# Fitting a helical minibinder to a glutathione peroxidase

This site on a glutathione peroxidase from Massilia mixes hydrophobic side chains with charges of both signs and exposed loop backbone. A binder has to cover the greasy patches without leaving nearby polar groups stripped of water and unpartnered.

Target sequence: MNDTATLPPLPDRLSIDPSSPFHNRDAFMREIGIRFNDKDRHDVEEYCMSEGWIKVAAGRTLDRKGKPMLIKLKGKVEAYYK

Starting minibinder, 86 residues: QEEEEEEEEEQEAGLSIEEKLRNTRRRMMRYARWILRYIRELINDIRRHGHRHHRHLRMLLFIIRYIMRFYRRQLRRYRRYMRQLQ

Predicted structure:
Amino acid sequence: MNDTATLPPLPDRLSIDPSSPFHNRDAFMREIGIRFNDKDRHDVEEYCMSEGWIKVAAGRTLDRKGKPMLIKLKGKVEAYYK
Amino acid sequence: QEEEEEEEEEQEAGLSIEEKLRNTRRRMMRYARWILRYIRELINDIRRHGHRHHRHLRMLLFIIRYIMRFYRRQLRRYRRYMRQLQ
């Protein structure tokens, strides 16, 4: 199969966390970009295009154990191959 | 990236510099663990199959590069907060 002819469609929902059920390595066959409200973002840990949200790390929502917490930001989401 | 950094600063308003450093360090460690997992997979695939799995190796390199951006972003924040302690 050719390198570029058959890129899989980017999933509707994708997480960079390998333990997430929405983590999908096949999405990384090429470098991807994520736009939120028509602006590129580089801090998206998870997105869902159909539901219209992204999850990013947030400092104000820290648990007592100091684990990173994610916040959900609602808006227009577009994922694309670069 | 400037807008994303401004949003993170707004979300962290009210935290002490020490708390911000702790959060940043924990995010860096988390991303580093994911990166190392994929580097380990890359090394194992090369040992098992040489460089014959071109698409798989390329995929691993792209995911490593992608997560590396998250790590570098937090490293910049860490350095910024460290300067504020001086």

All structures and binding changes here come from a model that predicts and scores each interface, and none is measured.

Initially, the binder's acidic helix 1 lies along target residues K39 to D43. Helix 2 reaches the target's E45, P18 and R25, while helix 3 covers its I16, F28 and M29. Every swap is in the binder.

## 1. Positions 12 and 55

E12→L + R55→E scores about level with the starting design. L12 settles against the target's G59, while E55 only grazes target M29, on which the arginine rested. Even with its charge reversed, position 55 appears tolerant, though the two effects could cancel. Neither swap is kept.

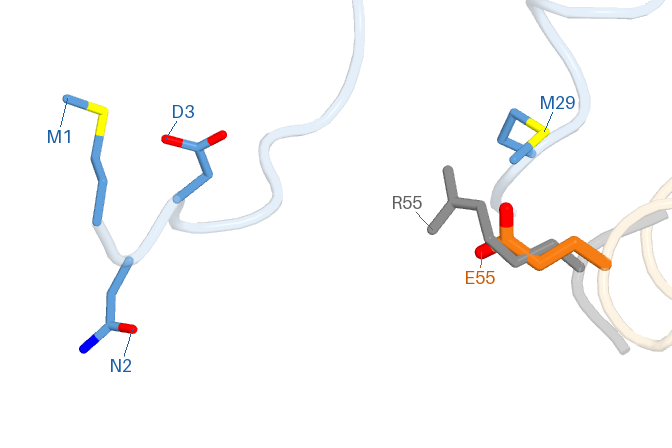
R55→E beside target D3 and M29, with the old side chain gray, the new one orange and target residues blue. The close-ups each come from a single predicted structure, whose polar contacts are dashed; a bond that most other predictions lack is treated as absent in the text.

## 2. Positions 11, 37, 55 and 60

Q11→S + R37→I + R55→L + L60→F is predicted to destabilize the complex and is dropped. The short serine gives up glutamine's packing on target A58, one possible cost. I37 and L55 still meet target P18 and M29, and F60 gains contact with target R25, so added hydrophobic surface is evidently not enough.

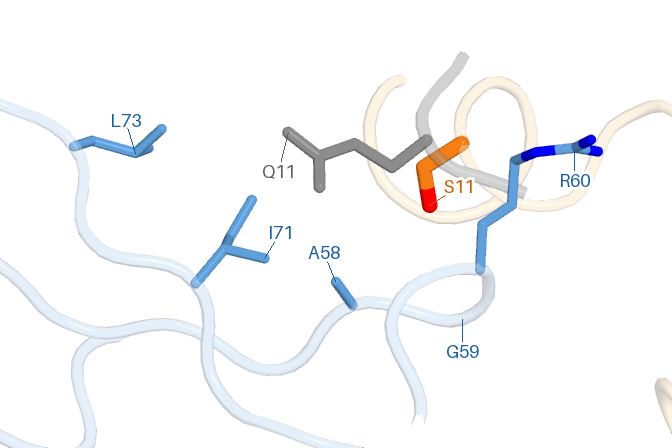
Q11→S near target A58, G59 and R60.

## 3. Positions 15 and 62

L15→M + F62→N scores above the starting design and becomes the running best. In the binder's loop, M15 lies against target G59 and R60, which leucine hardly reached. On helix 3, F62 lay across target M29, R30 and E31; N62 instead touches target F28 and hydrogen-bonds to the backbone of F28 and M29. A small amide can satisfy exposed peptide groups as a phenyl ring cannot, although either swap could supply the gain.

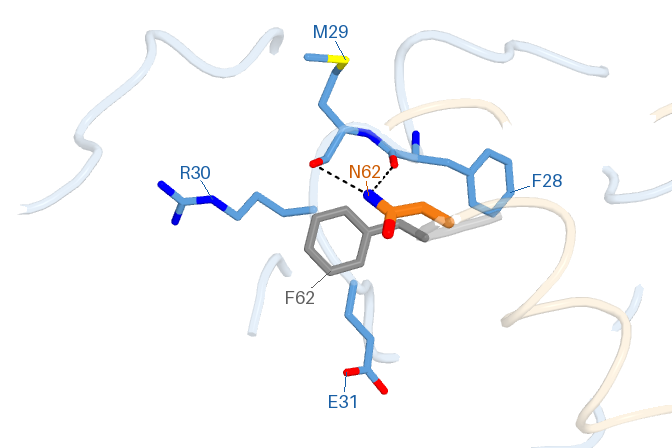
F62→N beside target F28, M29, R30 and E31.

## 4. Positions 26, 37, 55 and 67

R26→F + R37→I + R55→K + I67→R scores far below the running best and is discarded. The model cannot place this binder reliably, so there are no new contacts to read. I67 sat at the edge of the target's I16, and arginine may force a charge into hydrophobic surroundings. R37→I, shared with design 2, is also suspect.

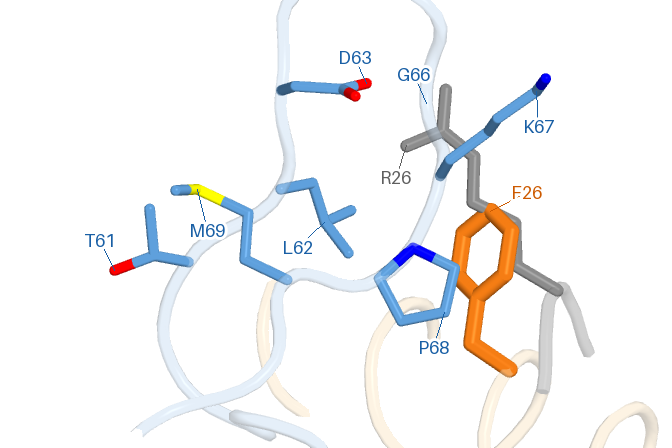
R26→F near the target's T61 to M69 stretch.

## 5. Positions 4, 8, 30 and 38

E4→Y + E8→I + R30→N + Y38→W leaves predicted stability about unchanged and is not kept. Y4 retains the hydrogen bond to the target's H42 backbone while removing an acid near its D43, and I8 reaches target A58. In exchange, N30 loses the salt bridge to target E45, and W38 leans on target H23 without tyrosine's hydrogen bond. Gains and losses may balance.

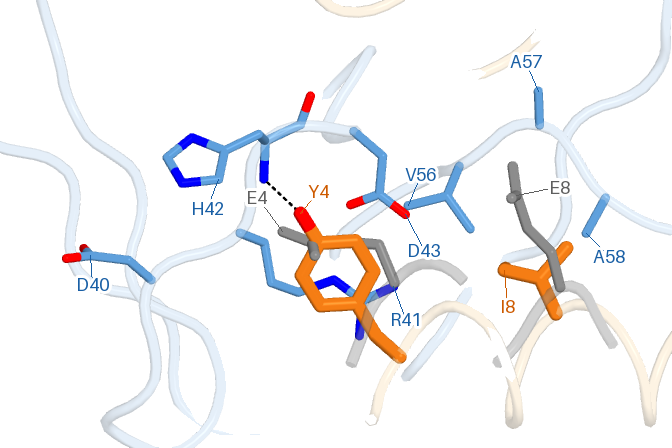
E4→Y + E8→I near target R41, H42, D43 and A58.

## 6. Positions 7, 13, 26 and 59

With E7→L + A13→V + R26→Q + M59→Q, the design scores below the running best and is set aside. M59 covered target R25 and M29; Q59 keeps the M29 contact but trades R25 for a hydrogen bond to target D26. That exposed bond may not repay the lost packing. L7 also withdraws from target L73, so the cause is uncertain.

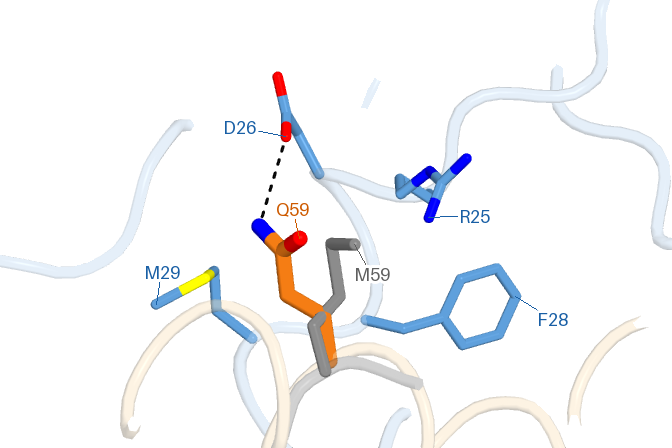
M59→Q among target R25, D26, F28 and M29.

## 7. Positions 1, 14, 31 and 59

Q1→L + G14→Y + Y31→N + M59→Q is predicted to destabilize the complex greatly and is rejected. Y31 both rested on target E45 and hydrogen-bonded to it, and the much shorter asparagine does neither. Q59 again loses target R25, while L1 and Y14 find no lasting partner. The steeper fall than in design 6 suggests that Y31 matters, without isolating it.

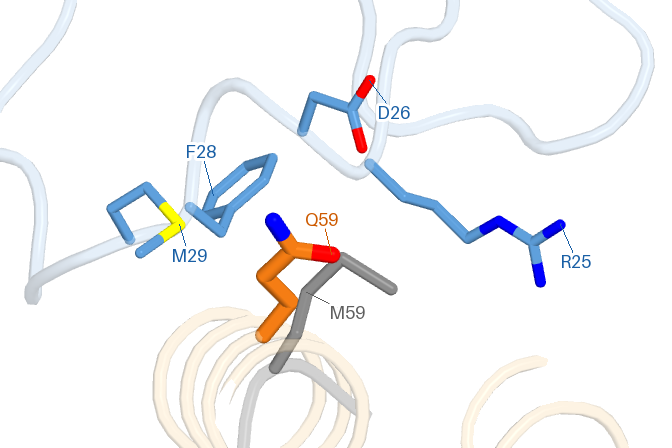
M59→Q with target R25, D26, F28 and M29.

## 8. Positions 19, 55, 58 and 62

E19→L + R55→L + R58→Q + N62→H scores alongside the running best, which stays. L55 preserves the contact with target M29. H62 sits against target F28 and R30 without asparagine's backbone hydrogen bonds, so those bonds seem replaceable by the packing of a compact polar ring.

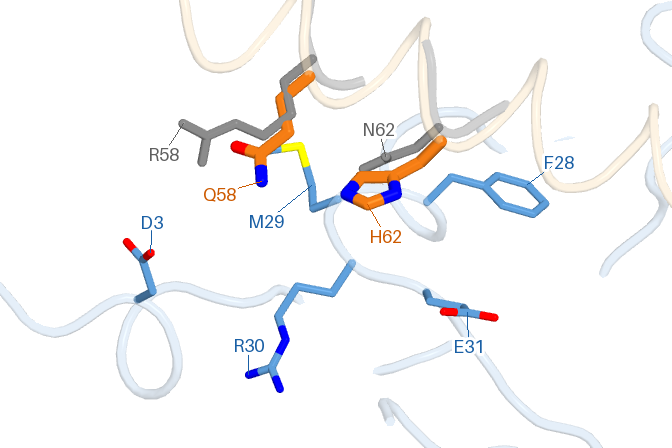
N62→H + R58→Q near target D3 and F28 to E31.

## 9. Positions 23, 56, 69 and 70

N23→Q + H56→Y + R69→Q + F70→L is predicted to stabilize the complex, and all four swaps join the running best. Longer by one methylene, Q23 exchanges a hydrogen bond to the target's G59 backbone for bonding and packing with its T61. Q69 gives up a salt bridge to target E31, but escapes the like charge of target K82 and meets target H42.

L70 touches only target D43, where phenylalanine also reached I16, V44 and E45. Y56, like the histidine, just brushes target R25. Better reach and less repulsion may explain the gain, but no single swap can claim it.

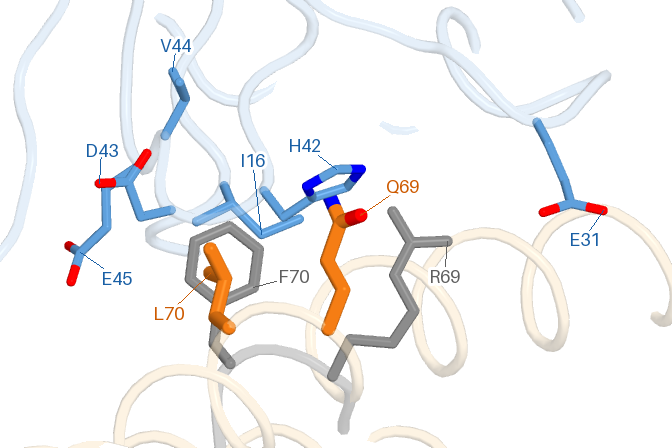
F70→L + R69→Q near target I16, E31 and H42 to E45.

## 10. Positions 4, 26, 55 and 62

E4→K + R26→M + R55→F + N62→T scores far below the new running best and is abandoned. No dependable binding arrangement emerges. Lysine would face target R41 where E4 formed a salt bridge, and methionine lacks the polar group with which R26 could bond to the target's G66 backbone. Branched threonine may also fit poorly where N62 met the backbone of target F28 and M29.

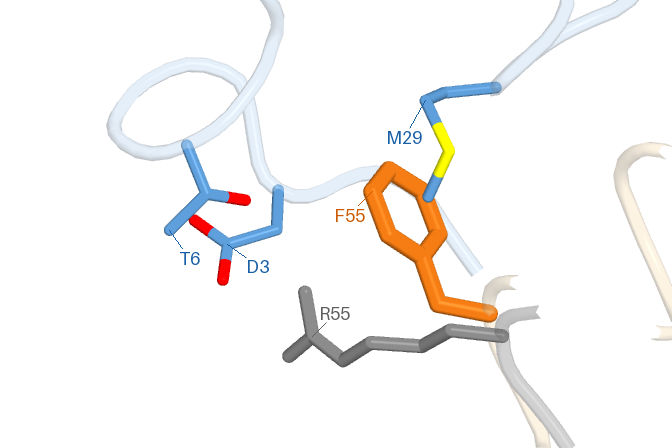
R55→F near target D3, T6 and M29, with the variant overlaid on the earlier design's pose.

## 11. Positions 15, 18, 27 and 68

M15→L + E18→R + R27→F + M68→R makes little difference to predicted binding and is not adopted. F27 loses arginine's hydrogen bond to the target's G59 backbone but gains hydrophobic contact with target L70. Neither new arginine engages the target. Restoring L15 sheds contact with target G59 at no evident cost, hinting that position 62 mattered more in design 3.

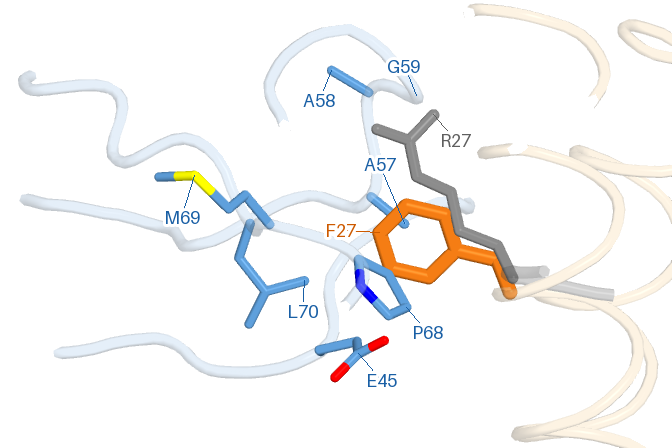
R27→F beside target A57, G59, P68 and L70.

## 12. Positions 11 and 12

Q11→L + E12→N scores about the same as the running best and is not kept. Leucine fits against target A58 and I71, while N12 preserves the hydrogen bond to the target's G59 backbone but packs less. The added hydrophobic contact brings no net benefit.

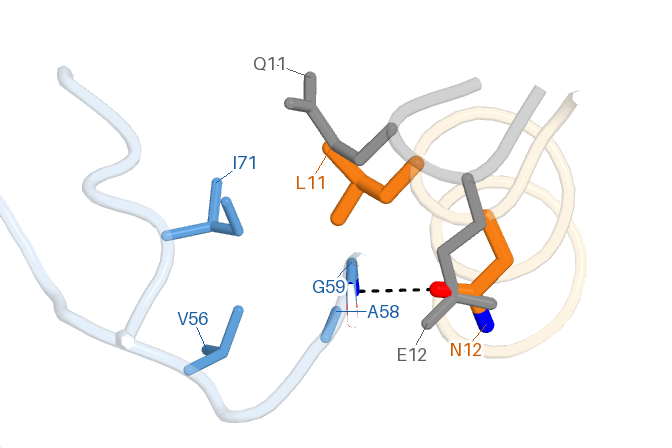
Q11→L + E12→N near target A58, G59 and I71.

## 13. Positions 4, 8, 63 and 73

Predicted stability holds steady with E4→Q + E8→D + I63→F + R73→E, so the running best stands. F63 keeps isoleucine's contacts with target R25 and F28 and extends to I16 and H23. Meanwhile, binder Y38 loses its hydrogen bond to target H23, and Q4 loses the salt bridge to target R41. Position 63 apparently has room for a ring, though any benefit may be offset.

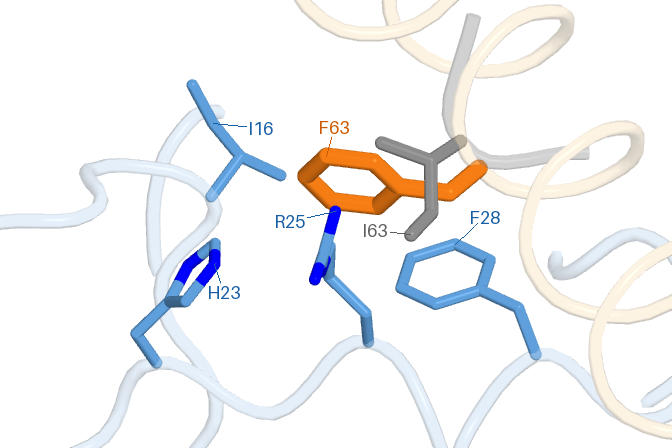
I63→F among target I16, H23, R25 and F28.

## 14. Positions 15, 19, 59 and 63

M15→Q + E19→D + M59→F + I63→V is predicted to destabilize the complex sharply and is dropped. F59 shifts from target M29 toward H23, the smaller V63 loses target R25, and binder E41 loses its salt bridge to that arginine. A rigid ring beside a shortened neighbor may disrupt this patch, although Q15 also loses contact with target G59.

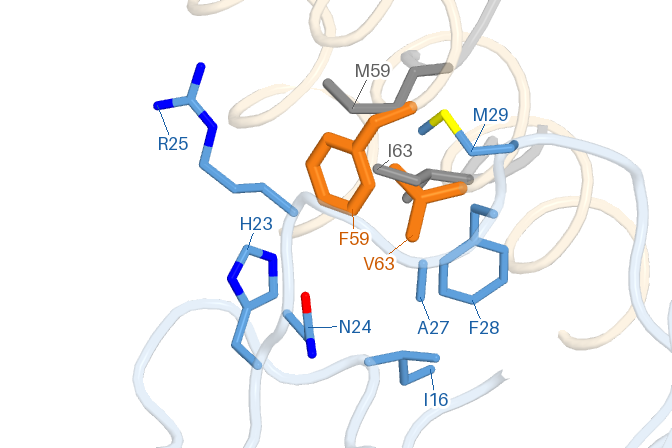
M59→F + I63→V near target H23, R25, F28 and M29.

## 15. Positions 12 and 27

E12→N + R27→F scores level with the running best and is not carried forward. Both positions lose their hydrogen bonds to the target's G59 backbone, while F27 spreads over target A57, P68, M69 and L70. As in design 11, hydrophobic packing seems able to stand in for polar contacts here.

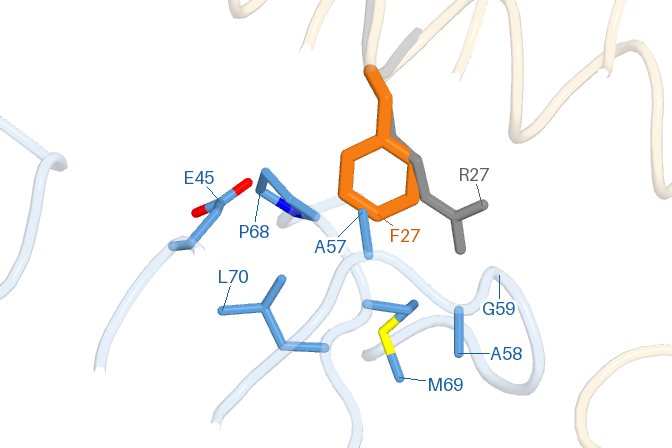
R27→F beside target A57, P68, M69 and L70.

## 16. Positions 4, 8, 30 and 41

E4→D + E8→D + R30→V + E41→D has no clear effect on predicted binding and is not kept. D4, D8 and V30 all disengage from the target, whereas D41 still pairs with target R25. Binder R27 takes over the salt bridge to target E45, which may cushion the loss of R30.

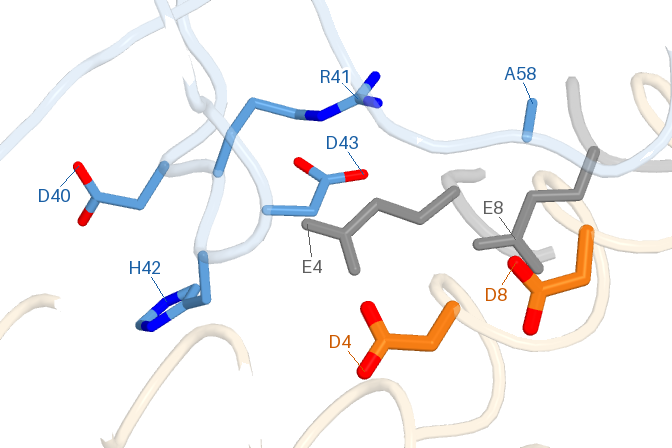
E4→D + E8→D near target R41, H42 and D43.

## 17. Positions 3, 8, 55 and 67

E3→D + E8→V + R55→M + I67→T scores far below the running best and is discarded. The binder's placement becomes too uncertain to interpret. I67 rested on target I16, and a smaller, polar threonine may weaken that hydrophobic contact, echoing design 4. Positions 8 and 55 have tolerated other swaps, but shortening E3, which touched target K39, could contribute.

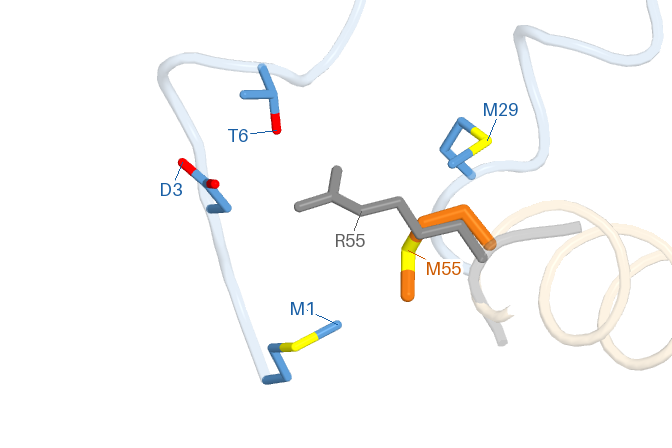
R55→M near target D3, T6 and M29, with the variant overlaid on the earlier design's pose.

## What this target wants

The best design overall is design 9, which scores above the start and has a confidently predicted interface. It carries L15→M + N23→Q + H56→Y + F62→N + R69→Q + F70→L.

Final sequence: QEEEEEEEEEQEAGMSIEEKLRQTRRRMMRYARWILRYIRELINDIRRHGHRHHRYLRMLLNIIRYIMQLYRRQLRRYRRYMRQLQ

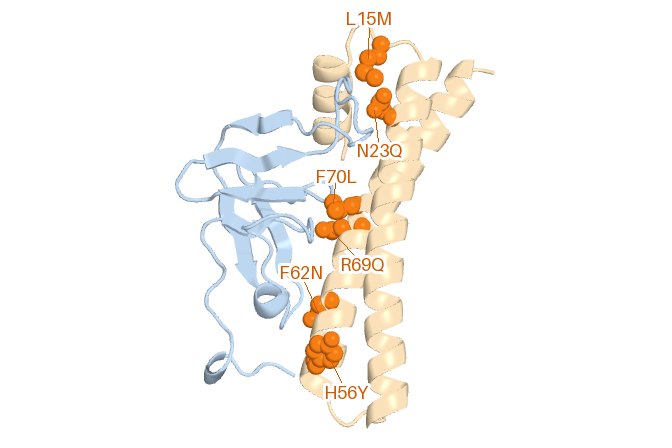
The final complex, with the target pale blue, the binder pale orange and side chains that differ from the start as orange spheres.

Because the swaps come in groups, the preferences of single positions are inferences. The predictions favor a hydrophobic center on helix 3: flexible methionine at 59, isoleucine or phenylalanine at 63, and isoleucine at 67, covering target I16, R25, F28 and M29. Binder W34 and Y66 also cover target I16, but are never varied. On helix 2, the predictions favor tyrosine at 31 against target E45 and an acid at 41 against target R25.

Around this center, they favor polar side chains of suitable reach: asparagine or histidine at 62, and glutamines at 23 and 69 in company with leucine at 70. Binder position 27 and much of helix 1 are more forgiving, and extra hydrophobic contact there brings no net gain. The swaps to avoid are those found only in lower-scoring designs, especially a polar or charged residue at 67, glutamine or phenylalanine at 59, a shorter side chain at 31 or 63, isoleucine at 37, and lysine at 4, facing the target's R41.